# Fitting a minibinder to Baseplate

The binder covers a patch of Baseplate, from Hyphomicrobiales, where a helix lies beside an exposed strand. The helix offers nonpolar and polar side chains, and the strand offers backbone hydrogen bonds.

Target sequence: MPIPDHLHWQHRVFPGPKADWGAAVVGIADLEQSMRIICLTPKLSVPTEPEKFCNALDYIDRPPAIAIPRISQEIWDALAKWEPRIVVERVEVEAVGFHHFRTPVFWRPREDVIGELLQTDIELREAA

Starting binder, 64 residues: SPNKAEGMQVLKKEDYYLFIFKMPDGKYWAKRIDKEGIKEEQVEEIKKILTPEQRKRFLDILKQ

Here is the predicted structure of the unmutated complex.
Amino acid sequence: MPIPDHLHWQHRVFPGPKADWGAAVVGIADLEQSMRIICLTPKLSVPTEPEKFCNALDYIDRPPAIAIPRISQEIWDALAKWEPRIVVERVEVEAVGFHHFRTPVFWRPREDVIGELLQTDIELREAA
Amino acid sequence: SPNKAEGMQVLKKEDYYLFIFKMPDGKYWAKRIDKEGIKEEQVEEIKKILTPEQRKRFLDILKQ
Repeated sequence: MPIPDHLHWQHRVFPGPKADWGAAVVGIADLEQSMRIICLTPKLSVPTEPEKFCNALDYIDRPPAIAIPRISQEIWDALAKWEPRIVVERVEVEAVGFHHFRTPVFWRPREDVIGELLQTDIELREAA
Repeated sequence: SPNKAEGMQVLKKEDYYLFIFKMPDGKYWAKRIDKEGIKEEQVEEIKKILTPEQRKRFLDILKQ
């Protein structure tokens, strides 16, 4: 399976001795950045796209028993809808402090080589 | 077994179930099952982390 099409430019950016490895890492890093942007940007942030993004951060001030199901739902729904280049396999949620959750997301690129499960940790906390 | 869920809850939406499992290490795992085209493979994967009582509940929910 080929690397997702948005990654074909990577050969122009990484001329170093590990160009093939660098190209693959850039592709994954781009998907991870998209995932973080989607999960950490509230809905209504772009007025012409009011349903885009994710309201998981709305729940970090709730008790974990309430927050965890809602955070899980918000993250999965947002990624499934707004990042079609991935398939989410599992979302873990852990309360790690006051108004602070760690959410490992386990995923793989859609239509990529089967079997590799990737982990991207999304930190949900108040802005400093 | 040490990797079995200690608790299971479900959130039901129009097009899918979202199962939340409380794991022994204090973390919560979420797994989504789309109602259209429930895959046997996915069901069997989830059953591996369930006790017999949880498996019965899980399968009963999928029948509804």

Every structure and binding outcome here is computed, not measured. Each step alters the working design, the best binder so far, and its substitutions are dropped unless described as kept. Residues numbered up to 64 below are the binder's, and higher numbers are the target's.

## Step 1

Q: Binder Ile20, on strand 2, rests against target Pro69. Is Ile20 to Thr expected to increase affinity?

A: No; a large decrease is expected, and the binder cannot be placed reliably. A smaller, polar side chain probably covers the proline ring poorly.

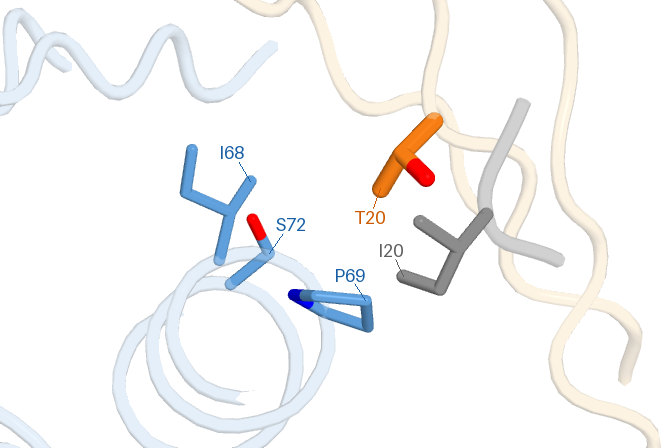
Ile20 to Thr near target Ile68, Pro69 and Ser72, with the old side chain gray, the new orange and target residues blue. Throughout, dashed lines are the polar contacts of just the one model drawn; some don't hold up in repeat predictions, and the text doesn't count them.

## Step 2

Q: Leu11 touches target Pro69 and Gln73, and Lys27 meets Glu94 near Arg102. Arg32 lies against Trp76 and forms a salt bridge with Asp77. What's the verdict on Leu11 to Thr, Lys27 to Thr and Arg32 to Tyr?

A: Unfavourable, with much weaker predicted binding and no dependable placement. Losing the salt bridge or leucine's nonpolar cover may contribute.

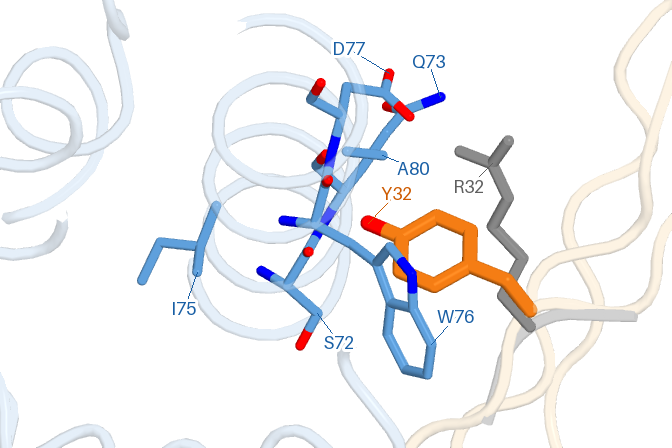
Arg32 to Tyr, overlaid on the earlier pose, near target Trp76 and Asp77.

## Step 3

Q: Tyr28, on strand 3, contacts target Ile68 and pairs its backbone with Val93. Does Tyr28 to Thr weaken or strengthen the association?

A: It is predicted to weaken it. Both contacts survive, so their presence alone explains little. Threonine may cover Ile68 less well than a ring.

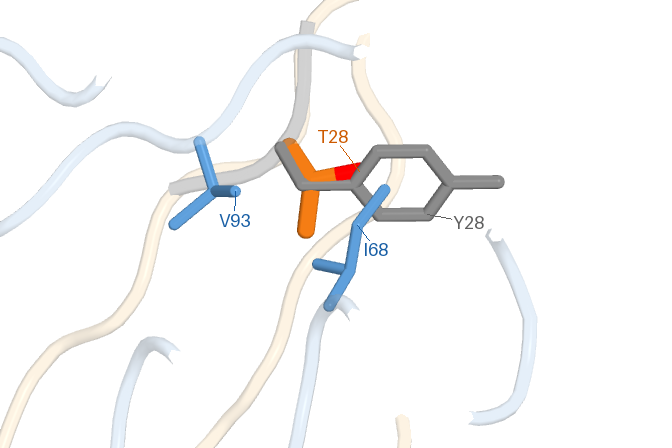
Tyr28 to Thr beside target Ile68 and Val93.

## Step 4

Q: Loop residue Lys13 touches target Gln73, Ile20 meets Pro69, and Tyr28 meets Ile68 and Val93. Predict the consequence of Lys13 to His, Ile20 to Ser and Tyr28 to Val.

A: Probably far weaker engagement, with the pose uncertain. A small polar residue at position 20 is again a suspect, though not isolated here.

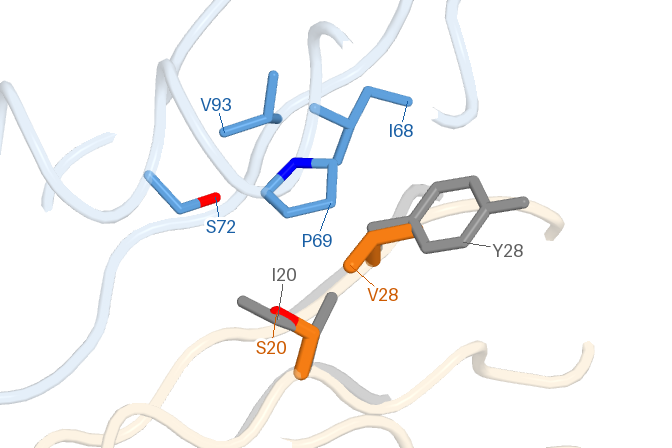
Tyr28 to Val and Ile20 to Ser near target Ile68, Pro69 and Val93.

## Step 5

Q: Lys13 touches target Gln73, while Leu18, on strand 2, sits against Ser72 and Gln73. Are Lys13 to Glu and Leu18 to Arg expected to increase affinity?

A: No; a steep drop is expected, with no convincing complex. Arginine's long, charged side chain may fit badly against the helix.

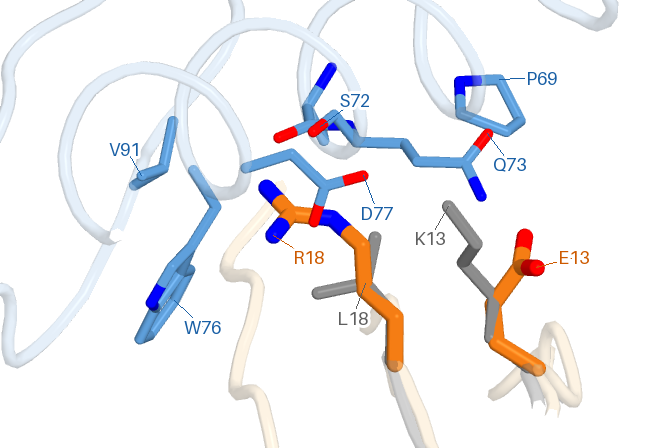
Leu18 to Arg and Lys13 to Glu, overlaid on the earlier pose, near target Ser72 and Gln73.

## Step 6

Q: On strand 3, Lys31 lies against the similarly charged target Arg90, and Arg32 engages Trp76 and Asp77. What's the verdict on Lys31 to Ala and Arg32 to Gln?

A: Unfavourable: modelled binding is much weaker and placement doubtful. Losing the salt bridge plausibly outweighs any relief from repulsion.

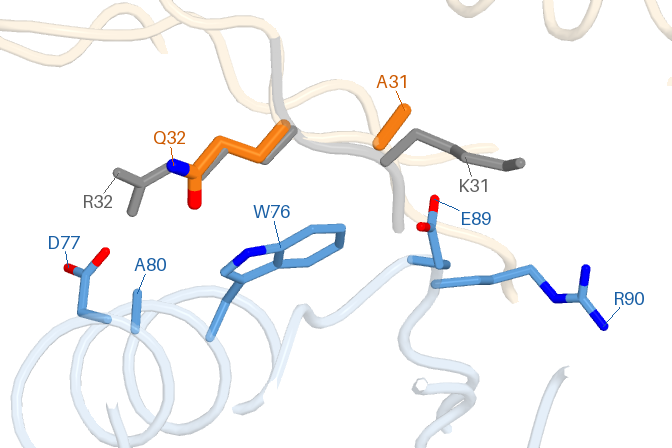
Arg32 to Gln and Lys31 to Ala, overlaid on the earlier pose, near target Trp76, Asp77 and Arg90.

## Step 7

Q: Arg32 leans on target Trp76 and pairs with Asp77. Does Arg32 to Met alone weaken or strengthen the association?

A: It greatly weakens the predicted association, leaving no trustworthy pose. Methionine is long but uncharged, which suggests that the salt bridge matters.

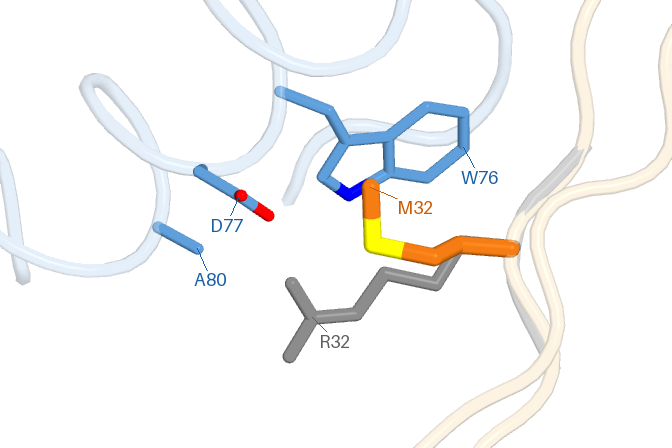
Arg32 to Met, overlaid on the earlier pose, near target Trp76, Asp77 and Ala80.

## Step 8

Q: Gln9 grazes target Pro69, Trp29 covers Arg90 and Glu92 and hydrogen-bonds to the latter, and Lys31 touches Arg90. Predict the consequence of Gln9 to Tyr, Trp29 to Asp and Lys31 to Trp.

A: Probably far weaker engagement. Without a reliable complex, contacts cannot show which change in size or charge is responsible.

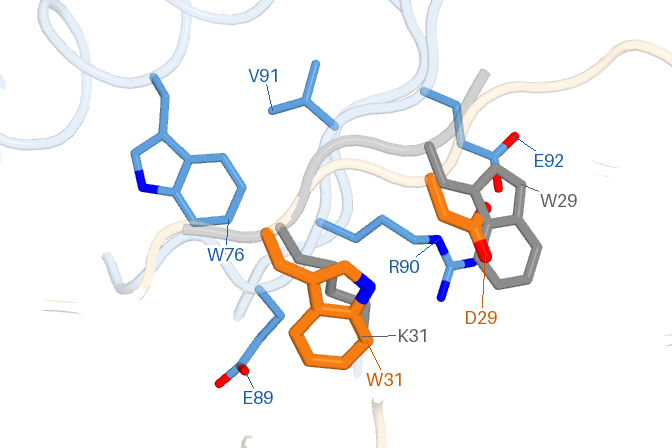
Lys31 to Trp and Trp29 to Asp, overlaid on the earlier pose, near target Arg90 and Glu92.

## Step 9

Q: Leu11, on strand 1, contacts target Pro69 and Gln73, and Ile20 also meets Pro69. Are Leu11 to Gly and Ile20 to Val expected to increase affinity?

A: No; a large decrease is expected, with placement unresolved. Both remove carbon around the proline, and glycine may also loosen the strand.

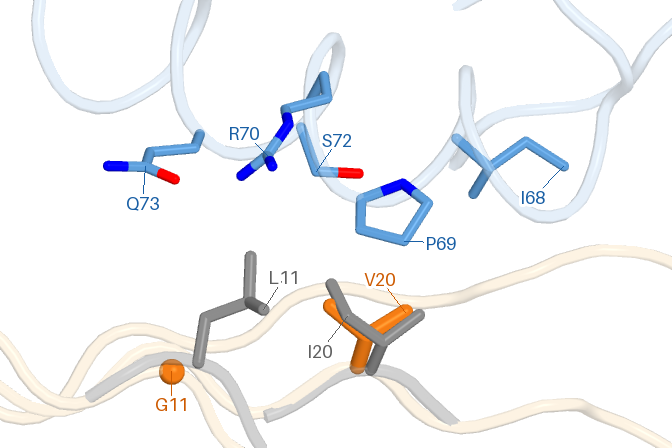
Ile20 to Val and Leu11 to Gly near target Pro69 and Gln73.

## Step 10

Q: Ala30, on strand 3, touches target Val91 and pairs with its backbone. What's the verdict on Ala30 to Ser?

A: Favourable: predicted binding improves, and the substitution is kept. Serine preserves the pairing and adds hydrogen bonds to target Trp76 and the Val91 backbone, while binder Leu18 now reaches Trp76. The small hydroxyl probably satisfies nearby polar groups without crowding them.

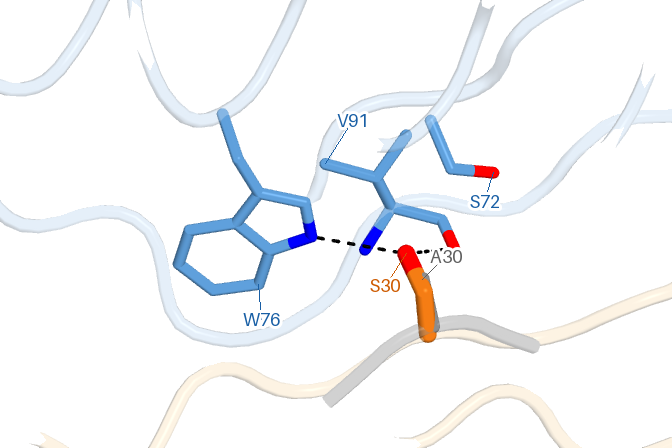
Ala30 to Ser among target Ser72, Trp76 and Val91.

## Step 11

Q: Lys13 now only brushes target Gln73, Tyr28 meets Ile68 and Val93, and Trp29 covers Arg90 and Glu92. Do Lys13 to Glu, Tyr28 to His and Trp29 to Glu weaken or strengthen the association?

A: They strengthen the modelled association, and all three are kept. Glu13 and binder Tyr16 gain hydrogen bonds to Gln73, Gln9 settles against Pro69, and His28 retains tyrosine's contacts. Glu29 still touches Arg90 but trades the hydrogen bond to Glu92 for a like-charge encounter, while Lys31's charge is no longer close to Arg90. Better bonding to the helix may explain the gain, but no single substitution can be credited.

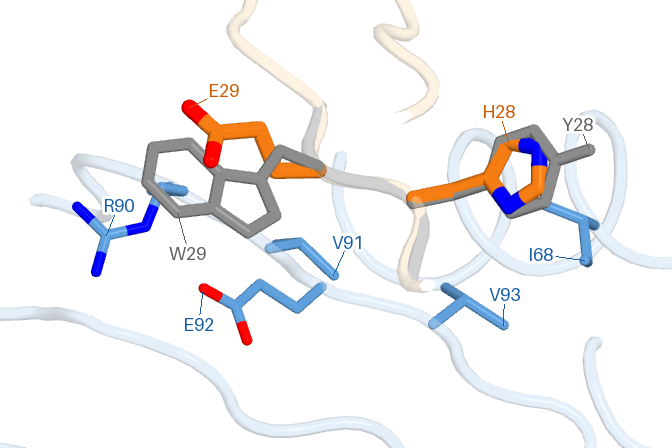
Tyr28 to His and Trp29 to Glu near target Ile68, Arg90 and Glu92.

## Step 12

Q: Leu11 still rests on target Pro69 and Gln73. Predict the consequence of Leu11 to Ala.

A: Probably much weaker engagement. Alanine only skims Gln73, and both it and binder Gln9 lose their hold on Pro69. Leucine's bulk appears to support this edge of the interface.

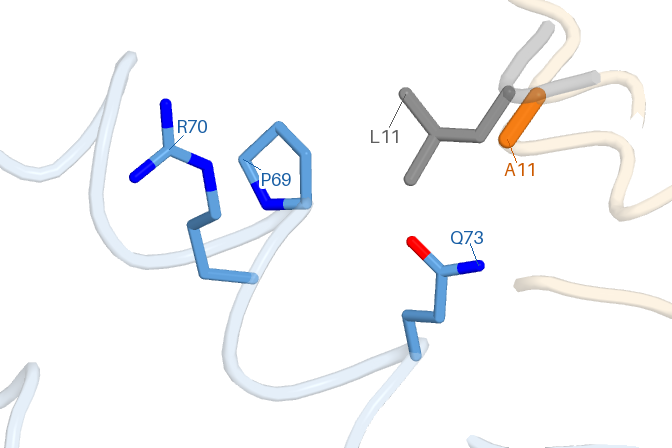
Leu11 to Ala near target Pro69, Arg70 and Gln73.

## Step 13

Q: Gln9 contacts target Pro69, Glu13 hydrogen-bonds to Gln73, and Leu18 touches Ser72, Gln73 and Trp76. Are Gln9 to Val, Glu13 to Asn and Leu18 to Glu expected to increase affinity?

A: No; a sharp decrease is expected, without a credible pose. As in step 5, burying a charge at position 18 is a possible cause.

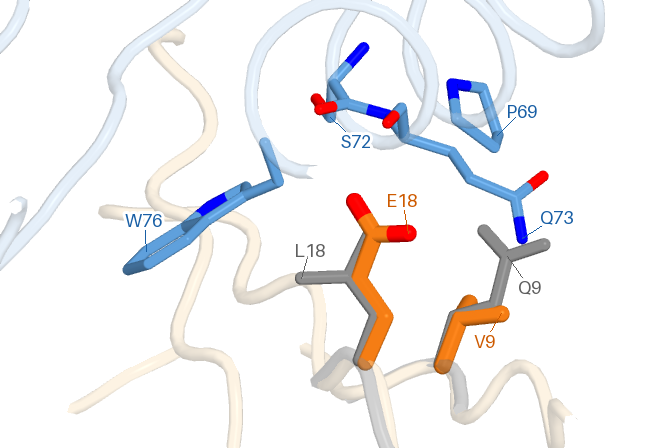
Leu18 to Glu and Gln9 to Val, overlaid on the earlier pose, near target Pro69, Gln73 and Trp76.

## Step 14

Q: His28 meets target Ile68 and Val93, and Lys31 lies along Arg90. What's the verdict on His28 to Ile and Lys31 to Leu?

A: Unfavourable, with far weaker computed binding and an uncertain arrangement. Position 28 may prefer a flat ring to a branched chain, although Leu31 could also be responsible.

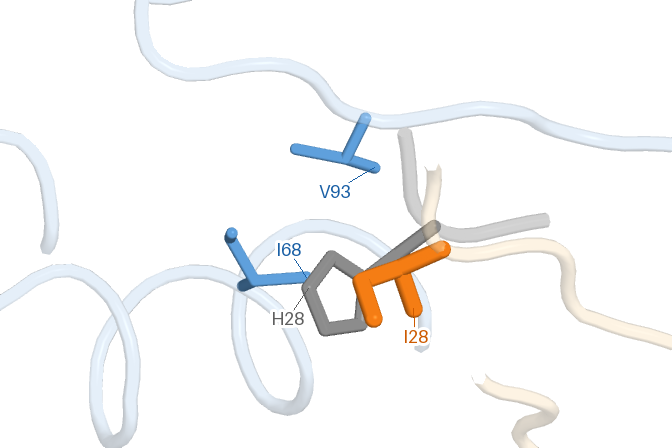
His28 to Ile beside target Ile68 and Val93.

## Step 15

Q: Leu11 touches target Pro69 and Gln73, His28 meets Ile68 and Val93, and Arg32 engages Trp76 and Asp77. Do Leu11 to Gln, His28 to Leu and Arg32 to Gln weaken or strengthen the association?

A: They are predicted to weaken it severely, and no clear placement emerges. Losing Leu11 and Arg32 probably contributes, since replacing either alone is costly.

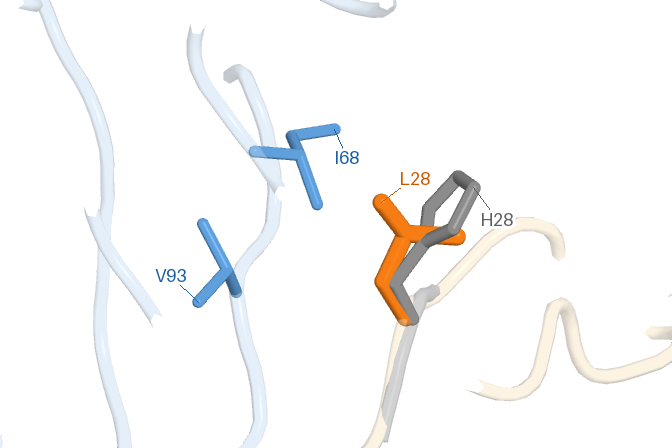
His28 to Leu, overlaid on the earlier pose, beside target Ile68 and Val93.

## Step 16

Q: Lys31 touches target Arg90, while Asp34, further along strand 3, has no lasting target contact. Predict the consequence of Lys31 to Arg and Asp34 to Glu.

A: Probably stronger engagement, and both are kept. Arg31 lies against Arg90, bringing like charges close, and Glu34 finds no steady target partner. Arginines can stack despite their charge, but these contacts do not explain the gain.

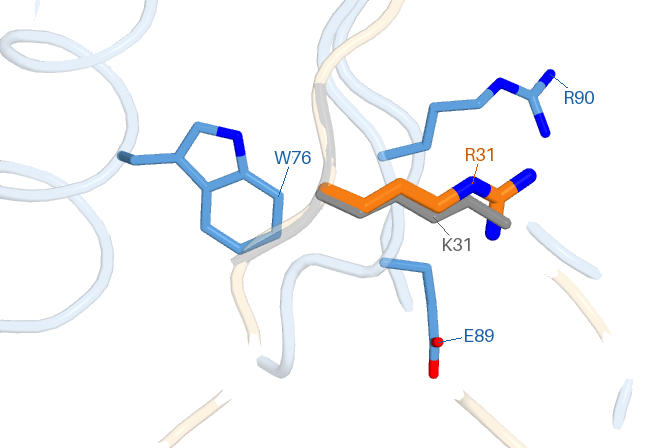
Lys31 to Arg near target Trp76, Glu89 and Arg90.

## Step 17

Q: On strand 2, Tyr16 hydrogen-bonds to target Gln73 and Asp77, and Leu18 contacts Ser72, Gln73 and Trp76. Are Tyr16 to Leu and Leu18 to Tyr expected to increase affinity?

A: No; a large decrease is expected. Leu16 merely grazes Asp77. Tyr18 touches Gln73 and Trp76 and hydrogen-bonds to Asp77, but leaves Ser72. The relocated hydroxyl apparently cannot make up for the lost contacts.

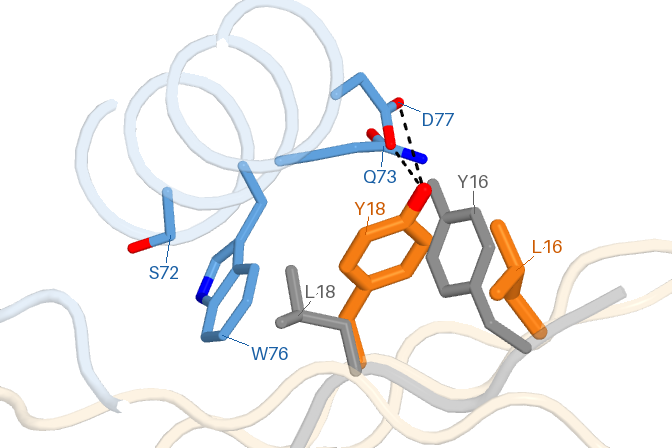
Leu18 to Tyr and Tyr16 to Leu near target Ser72, Gln73, Trp76 and Asp77.

## The resulting design

The best binder is the working design from step 16, with much stronger predicted binding than the start and a confidently modelled interface. It carries Lys13 to Glu, Tyr28 to His, Trp29 to Glu, Ala30 to Ser, Lys31 to Arg and Asp34 to Glu.

Final sequence: SPNKAEGMQVLKEEDYYLFIFKMPDGKHESRRIEKEGIKEEQVEEIKKILTPEQRKRFLDILKQ

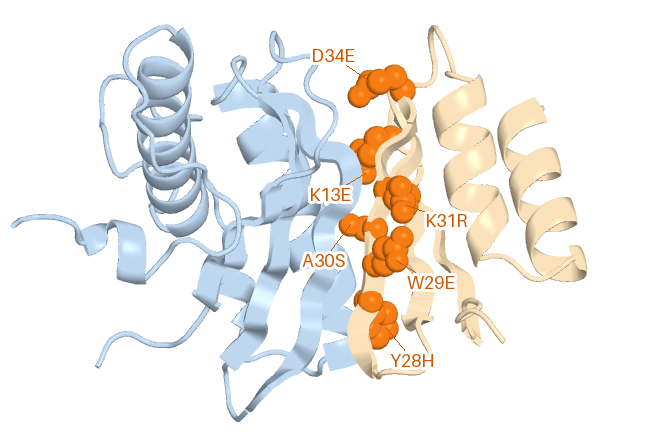
The whole final complex, with the target pale blue, the binder pale orange and side chains that differ from the start as orange spheres.

## What this target wants

Along the target helix, the predictions favour bulky nonpolar binder residues, Leu11 and Ile20, over Pro69, and a positive Arg32 beside Trp76 and Asp77. Combined substitutions also suggest keeping Leu18 against the helix, with Glu13 and Tyr16 as hydrogen-bond partners for Gln73.

Along the target strand, they favour backbone pairing with Val91 and Val93, a small hydroxyl at binder position 30, and probably a ring at 28. Glu29, Arg31 and Glu34 belong to improved designs, but their individual value is unknown.

The changes to avoid are shrinking positions 11 or 20, making them polar, and removing the charge at 32. Less certainly, the predictions also discourage a charge at 18 or the loss of tyrosine at 16.